Student: The target is a GYD domain-containing protein: MTTYIMLANWTDKGVHAVKDSPRRLDAAKKALKDMDGEFKSFFLTMGQYDIVAVYEAPDDAVAARFNLQLGMMGNIRTRTLKAFPEAAYREIINSLG

The starting antibody Fv, numbered sequentially along its heavy (H:) and light (L:) chains, is: VH: EVKLVESGGDLVKPGGSLKLSCAASGFTVGDYYMSWVRQTPDKRLEWVATILPGRDITYYPDSVKGRFTISRDNAKNTLYLQMSSLKSEDTAMYYCARGSKDDPGFIDYWGQGTTVTVSS VL: DIELTQSPSSLTVTAGEKVTMSCKSSQSDDEIAWGDYDATWYQQKPGQPPKLLIYWTDVRQSGVPDRFTGSGSGRDFTLTISSVQAEDLAVYYCQNAFLGRITFGAGTKLELK

Predicted structure:
């Protein structure tokens, strides 16, 4: 399982029906679960991004498919970071010798 | 002003190949979802291909997958549809179609179309 | 595969009448929750390509008269023309998209007496 951080903004379409956004989130959670992934955290944010979420997926190909499917809905535009949780971060640092 | 001008429609035999072109002006073709949609003689509209903005990611219905290829040349601001293994059911008016930048869900501009006829 | 069923297949009305036509999707509850739950409407006049009327279920494209109104939700969508004009003679197509797949209805033909 690999960790990803999603940074998202509403598109004009996404804002047009923004009252549907909780239903869209619940559907996105189900779709990711069907791909053997899972949302870990979700935040409505103020500032440069409208949404920050953390999710896991089996590999980069699954994460890429999920991100493309989200984009094809037309409600959000995302930027995705591949992330290493603290334990993995510590292992990476220890591997430097 | 947005303009889409299709060309390359012709009479071809079953099993033949044809390449359609769509010259775009008034916008940059690489910035938009771009599609080909066909209208068969019975007036039904059928989607046949989409290419995503900014990437060469393409999408097709099962009826044409493996036979049709959508592509674009950003330098020429031109969209293409390469068709192969053509069948009589591919006979239609083929429209070049511009979607939006963010939503693949609708088409905001249609060309005038180019006619493809597949017959013996 | 998604099917869009438009009804009626044709309408004959007098100018000034109100017209309502429907578009129904075959999508499951799960597909509607996940995918696009909106409808797009196109007008195609004789000898012309289709023209966008309504997108996101109820947003009129620029230049479309106020007499055209889109509505609906879930699987059921409606196009209403509040007072039909002579220039509205056309075939009207609904369209939906799900995960990049674009589906069109068979159309409703509007004729004037």
């Amino acid at each position: 399982m690999t960790t990803y951080i999603m940074l998202a903004n509403w598109t004009d379409k996404g804002v047009h029906a923004v009252k549907d956004s909780p239903r869209r989130l619940d559907a996105a959670k189900k779709a990711l679960k069907d791909m053997d992934g899972e949302f870990k955290s979700f935040f409505l944010t103020m500032g440069q991004y409208d949404i920050v979420a953390v999710y896991e997926a089996p590999d980069d190909a699954v994460a890429a498919r999920f991100n493309l499917q989200l984009g094809m809905m037309g409600n959000i535009r995302t930027r995705t970071l591949k992330a290493f949780p603290e334990a993995a971060y510590r292992e990476i640092i220890n591997s430097l010798g | 002003e947005v303009k889409l001008v299709e060309s390359g429609g012709d009479l071809v035999k079953p099993g033949g190949s044809l390449k359609l072109s769509c010259a775009a002006s008034g916008f940059t073709v690489g910035d938009y979802y771009m599609s080909w949609v066909r209208q068969t003689p019975d007036k039904r509209l059928e989607w046949v291909a989409t290419i995503l903005p900014g990437r060469d990611i393409t999408y097709y219905p099962d009826s044409v997958k493996g036979r049709f290829t959508i592509s674009r040349d950003n330098a020429k601001n031109t969209l293409y549809l390469q068709m192969s293994s053509l069948k009589s059911e591919d006979t239609a008016m083929y429209y070049c179609a511009r979607g939006s930048k963010d939503d693949p869900g609708f088409i905001d501009y249609w060309g005038q179309g180019t006619t493809v006829t597949v017959s013996s | 595969d998604i099917e869009l069923t438009q009804s009626p297949s044709s309408l004959t009305v007098t100018a000034g009448e109100k017209v309502t036509m429907s578009c129904k999707s075959s999508q499951s509850d799960d597909e509607i929750a996940w995918g696009d739950y909106d409808a797009t409407w196109y007008q195609q006049k004789p000898g012309q390509p289709p023209k966008l009327l309504i997108y996101w279920t109820d947003v009129r494209q620029s230049g479309v008269p106020d007499r055209f109104t889109g509505s609906g939700s879930g699987r059921d969508f409606t196009l209403t023309i509040s007072s039909v004009q002579a220039e509205d003679l056309a075939v009207y197509y609904c369209q939906n998209a799900f995960l990049g797949r674009i589906t069109f209805g068979a159309g409703t033909k509007l004729e004037l007496k």

Tutor: Every structure here, and every gain, loss or tie, is a computational estimate rather than a measurement.

Student: What does H:P104H do?

Tutor: Predicted affinity is lower, so the starting design stays. H:Pro104 in CDR-H3 rests against the target's Met72. With histidine the complex cannot be placed reliably, so we can only guess that proline's compact, rigid ring suits this spot.

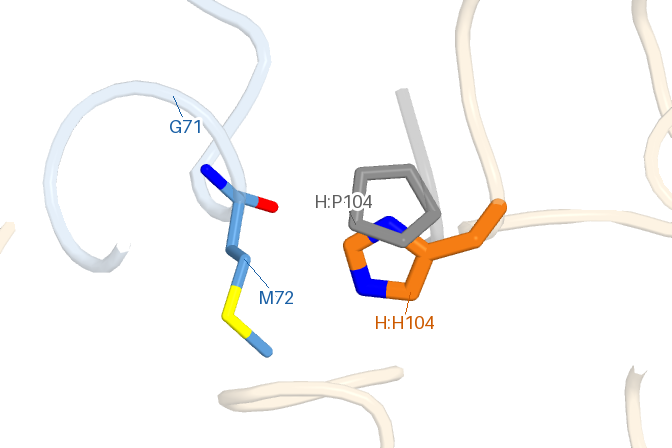
H:P104H beside target Gly71 and Met72, with the old side chain gray, the new one orange and target residues blue. These views use one predicted model apiece and draw its polar contacts as dashes; the description keeps to bonds found in a majority of the models.

Student: And L:D36G, in CDR-L1?

Tutor: It gives higher predicted affinity and becomes the current lead. The aspartate only grazes the target's Lys13 and Met73, and glycine makes no lasting contact. Perhaps removing the side chain lets the loop settle more comfortably.

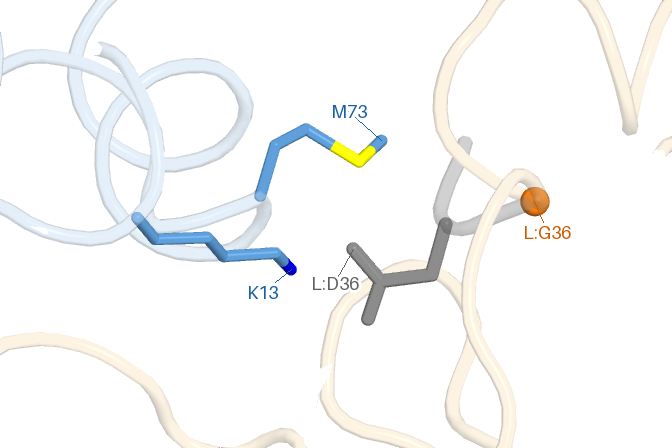
L:D36G near target Lys13 and Met73.

Student: How does H:Y59T fare?

Tutor: Predicted affinity is about the same, and the change is not kept. H:Tyr59 in CDR-H2 lies against the target's Met72, which the shorter threonine scarcely reaches. The ring's contact therefore seems to contribute little.

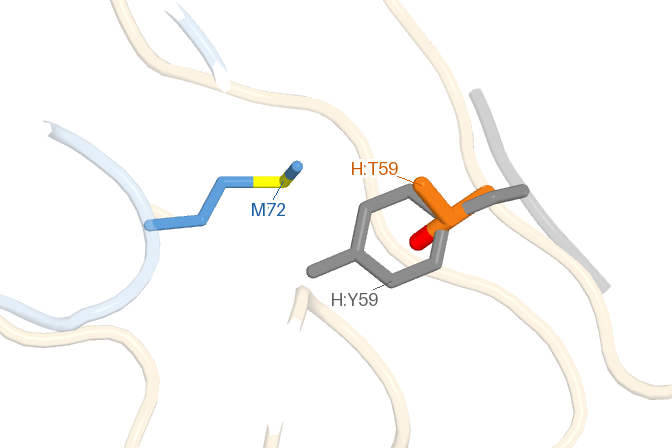
H:Y59T beside target Met72.

Student: What about H:G30S?

Tutor: Predicted affinity hardly moves, so glycine stays. Neither residue at this CDR-H1 position keeps in contact with the target.

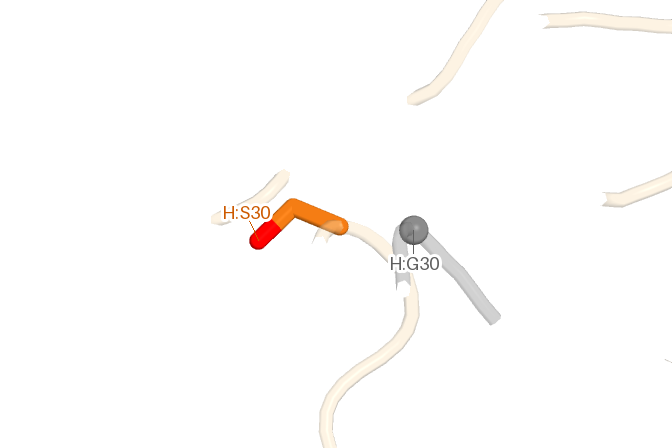
H:G30S, with no target residue near enough to draw.

Student: What happens with L:G35H?

Tutor: Predicted affinity is far lower. L:Gly35 in CDR-L1 just brushes the target's Met73, and the histidine design has no dependable binding arrangement. A side chain may crowd the loop or disfavor a backbone shape that glycine adopts easily.

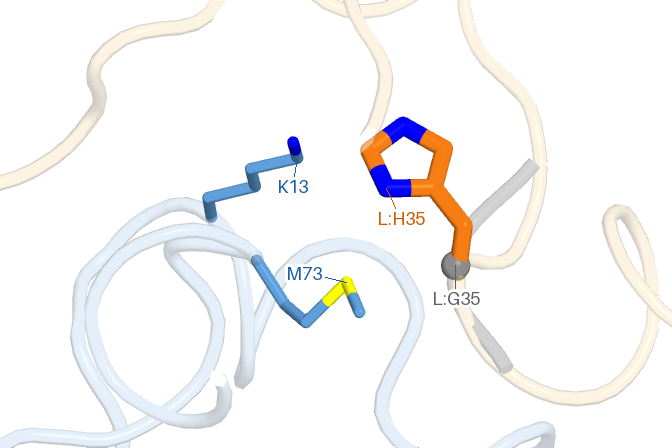
L:G35H near target Lys13 and Met73.

Student: And H:D102S, in CDR-H3?

Tutor: That design has lower predicted affinity. H:Asp102 sits against the target's Thr11 and forms a salt bridge with its Arg77. Serine only skims target Thr11, Gly71 and Gly74. L:Phe98 gains contact with target Met73, but apparently cannot make up for the missing charge pair.

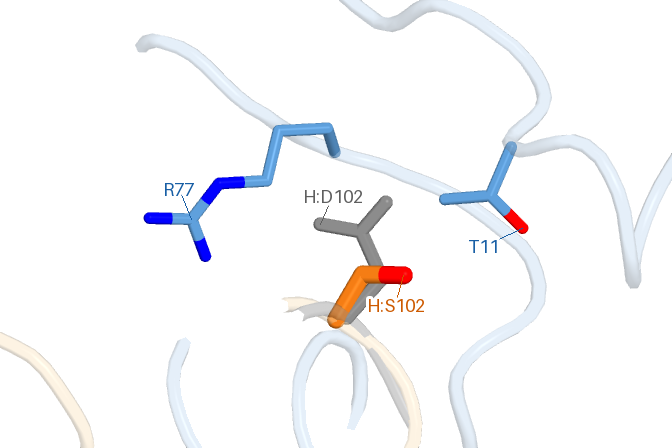
H:D102S beside target Thr11 and Arg77.

Student: Where does H:I57L leave us?

Tutor: About level in predicted affinity, so the current lead stands. Isoleucine and leucine at this CDR-H2 position both meet the target's Leu68, and their similar size and hydrophobicity probably make them interchangeable.

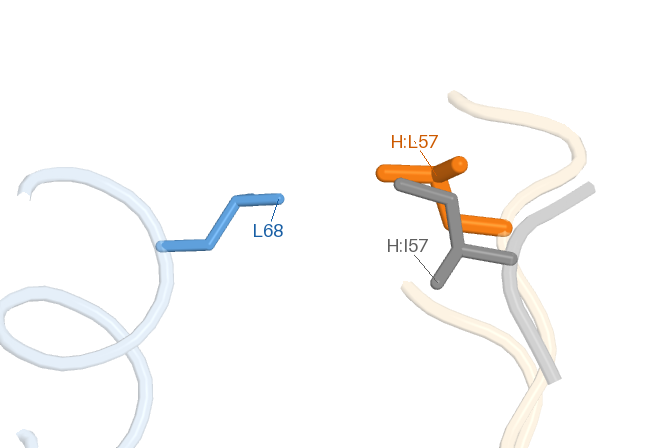
H:I57L beside target Leu68.

Student: What does H:D102R do?

Tutor: It lowers predicted affinity. The salt bridge gives way to a positive charge close to the target's Arg77, where repulsion is likely. Together with the serine result, this suggests that the position needs its negative charge.

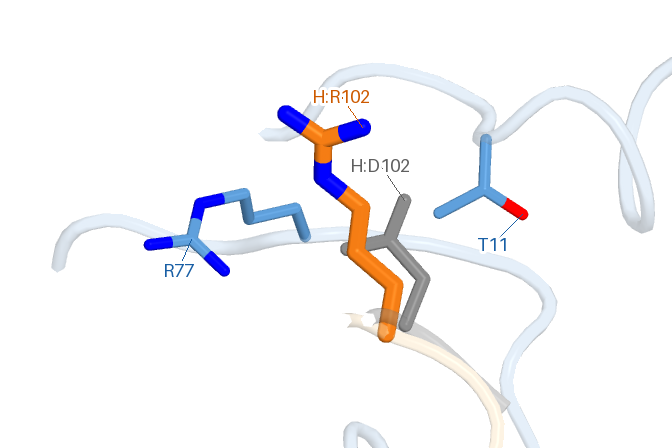
H:D102R beside target Thr11 and Arg77.

Student: How about L:D29E?

Tutor: Predicted affinity is essentially unchanged, and aspartate stays. This CDR-L1 change lengthens the side chain and preserves its charge, and neither version engages the target consistently.

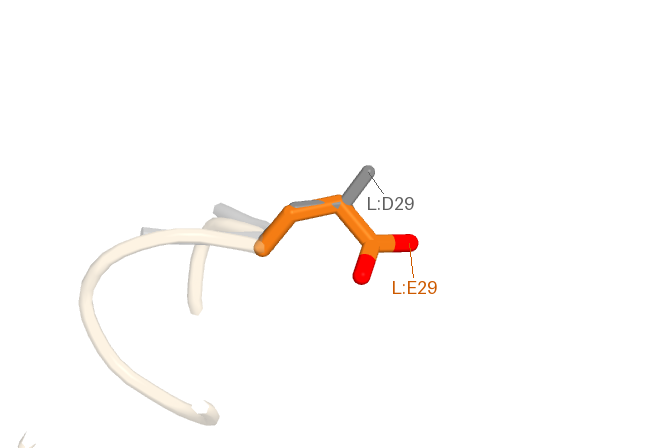
L:D29E, with no target residue within drawing range.

Student: And L:Y37N?

Tutor: Predicted affinity is higher, making this the current lead, with L:D36G retained. L:Tyr37 in CDR-L1 lies against the target's Arg23 and hydrogen-bonds to it, whereas asparagine has no persistent target contact. Meanwhile, L:Phe98 comes against target Met73. The local contacts don't explain the gain, though a smaller residue might let neighboring loops fit better.

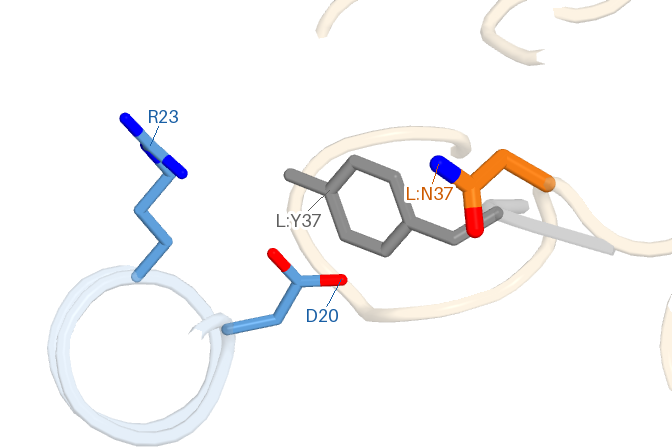
L:Y37N near target Asp20 and Arg23.

Student: What about H:T58S together with L:A33Y?

Tutor: The pair has higher predicted affinity, and both changes join the current lead. L:Ala33 in CDR-L1 only grazes the target's Arg23, Arg24 and Ala27. Tyrosine lies along Asp20, Arg23 and Arg24 on that helical surface and hydrogen-bonds to Arg23, while L:Phe98 loses its contact with target Met73.

A broad ring with a polar tip suits such charged side chains, since it can cover their carbon stems and still form hydrogen bonds. Neither H:Thr58 nor H:Ser58 in CDR-H2 holds a target contact, so tyrosine is the likelier contributor, but no design separates the two changes.

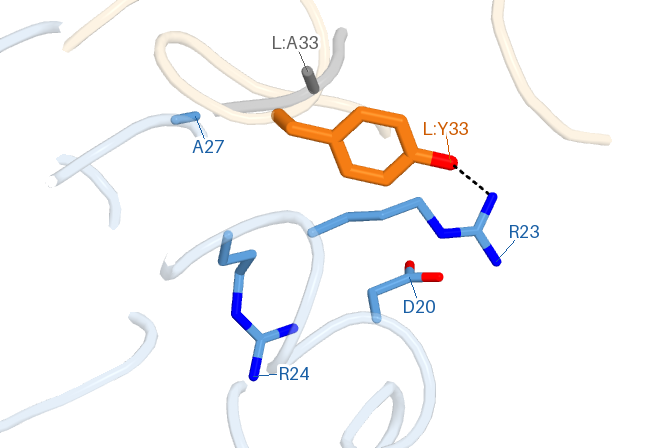
L:A33Y beside target Asp20, Arg23, Arg24 and Ala27.

Student: How does L:W34L fare?

Tutor: Its predicted affinity is much lower. L:Trp34 in CDR-L1 nestles between two helical stretches of the target, touching Ala27, Ala28 and Ala31 on one and Phe66, Gln69, Leu70 and Met73 on the other. Leucine retains only Ala27. Being hydrophobic is apparently not enough, and this mostly nonpolar pocket seems to need tryptophan's large, flat ring to fill it.

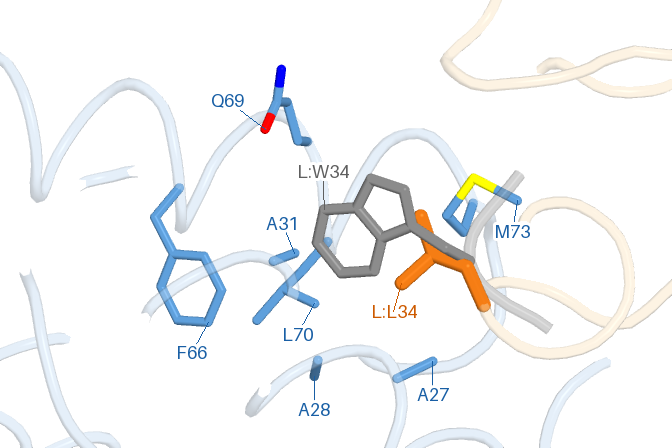
L:W34L among target Ala27, Ala28, Ala31, Phe66, Gln69, Leu70 and Met73.

Student: And H:I57V with L:G100M?

Tutor: Predicted affinity comes out lower. The shorter H:Val57 loses isoleucine's contact with target Leu68. In CDR-L3, L:Gly100 makes a backbone-to-backbone hydrogen bond with target Met72, which methionine replaces with packing. L:Leu99 also shifts from target Met73 to Met72, and H:Asp102 leaves target Thr11. Either change, or both, could be responsible.

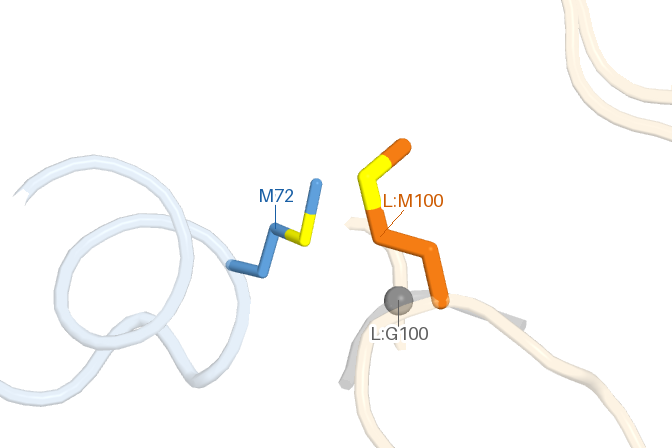
L:G100M beside target Met72.

Student: What comes of H:Y59R plus H:D103T?

Tutor: Lower predicted affinity than the current lead. H:Arg59 still lies against target Met72, as tyrosine does. In CDR-H3, H:Asp103 touches target Lys13 and forms a salt bridge with it, while neutral threonine meets target Thr11 and Gly74 instead.

H:Asp102 also trades its salt bridge to target Arg77 for a backbone hydrogen bond and leaves target Thr11, and H:Ile57 leaves target Leu68. The lost charge pairing is a plausible cause, although the effects of the two changes cannot be separated.

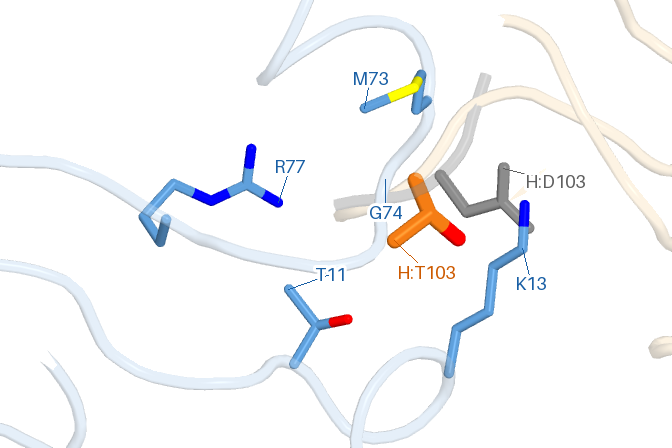
H:D103T among target Thr11, Lys13, Met73, Gly74 and Arg77.

Student: What does L:G35R do?

Tutor: It lowers predicted affinity sharply. Glycine brushes target Met73, and arginine adds only a glancing contact with target Arg23. H:Asp102 gains a backbone hydrogen bond to target Arg77, but L:Trp34 loses target Ala28 and Leu70. Histidine also fares badly here, so bulk at this position may distort the loop that seats the tryptophan.

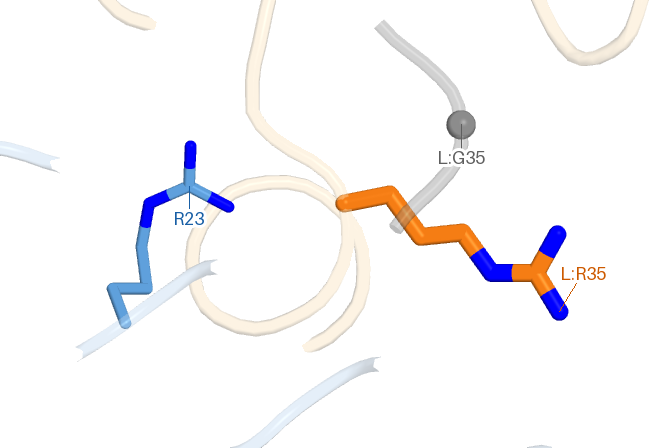
L:G35R near target Arg23, with the old binder overlaid on the new pose.

Student: How about H:Y33V with L:Y33W?

Tutor: Predicted affinity is far lower. H:Tyr33 in CDR-H1 lightly touches target Gly71 and Met72, and valine keeps no regular contact. L:Trp33 still covers target Asp20, Arg23 and Arg24, but lacks tyrosine's hydrogen bond to Arg23.

Elsewhere, H:Ile57, H:Tyr59 and H:Asp102 lose their packing against target Leu68, Met72 and Thr11, respectively. H:Asp102 also nears the like-charged target Asp12, while L:Asp30 meets target Lys30. This looks like a broad shift of the interface, which cannot be assigned to either change alone.

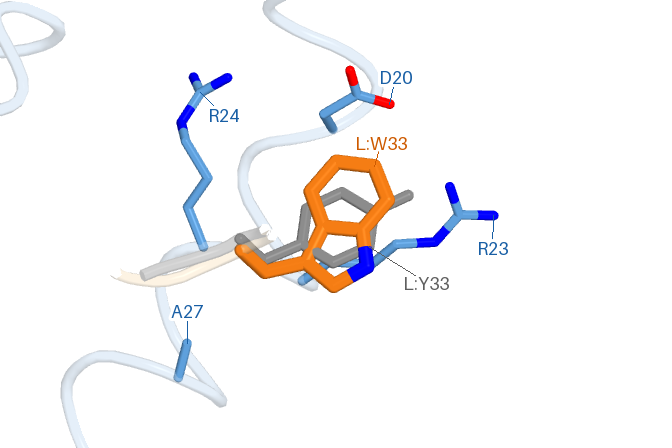
L:Y33W beside target Asp20, Arg23, Arg24 and Ala27.

Student: And L:G100I?

Tutor: This design's predicted affinity is much lower. Isoleucine and the neighboring L:Leu99 both come against target Met72, but glycine's backbone hydrogen bond to it disappears. The methionine design loses the same bond, which suggests that a bulky side chain keeps the two backbones from pairing.

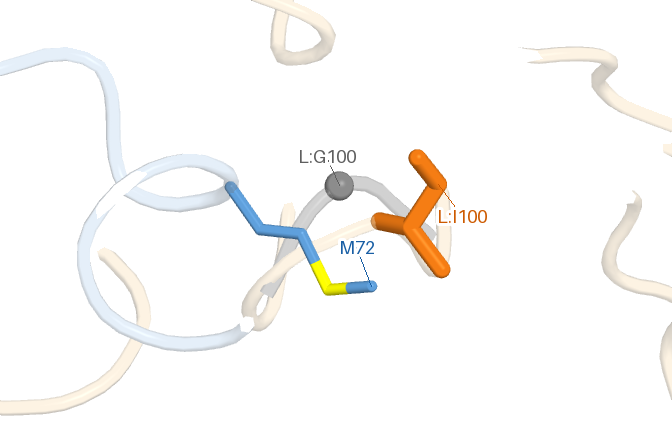
L:G100I beside target Met72.

Student: Which design is best overall?

Tutor: The one carrying L:D36G, L:Y37N, L:A33Y and H:T58S, whose predicted affinity is far higher than the starting design's and whose interface is modelled with confidence: VH: EVKLVESGGDLVKPGGSLKLSCAASGFTVGDYYMSWVRQTPDKRLEWVATILPGRDISYYPDSVKGRFTISRDNAKNTLYLQMSSLKSEDTAMYYCARGSKDDPGFIDYWGQGTTVTVSS VL: DIELTQSPSSLTVTAGEKVTMSCKSSQSDDEIYWGGNDATWYQQKPGQPPKLLIYWTDVRQSGVPDRFTGSGSGRDFTLTISSVQAEDLAVYYCQNAFLGRITFGAGTKLELK

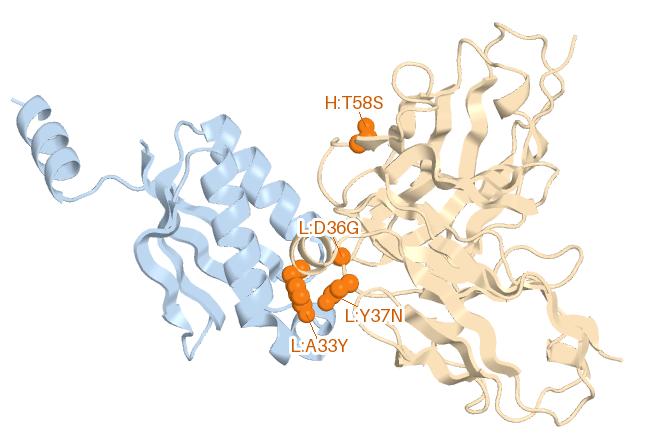
The whole final complex, with the target pale blue, the binder pale orange and the side chains that differ from the start as orange spheres.

Student: So what does this target want from a binder?

Tutor: The predictions favor a large aromatic anchor, L:Trp34, between the target's helices, followed by small residues at L:Gly35 and L:Gly36 and by asparagine rather than tyrosine at L:Asn37. L:Tyr33 appears to suit the surface around target Arg23, though that evidence comes from paired changes.

They also favor acids facing the target's positive charges: H:Asp102 at Arg77 and, less certainly, H:Asp103 at Lys13. Around target Met72, they prefer L:Gly100 for backbone pairing and H:Pro104 for packing, while H:Tyr59 tolerates threonine. Against target Leu68, leucine serves as well as H:Ile57.

The best design also pairs L:Asp38 with target Lys13, sets L:Trp56, L:Asp58 and L:Val59 around target His16, and rests L:Leu99 on target Gln69 and Met73, but no change probes those positions.

The predictions argue against shrinking the tryptophan anchor, removing or reversing the charge of H:Asp102, and putting bulky side chains in place of L:Gly35 or L:Gly100.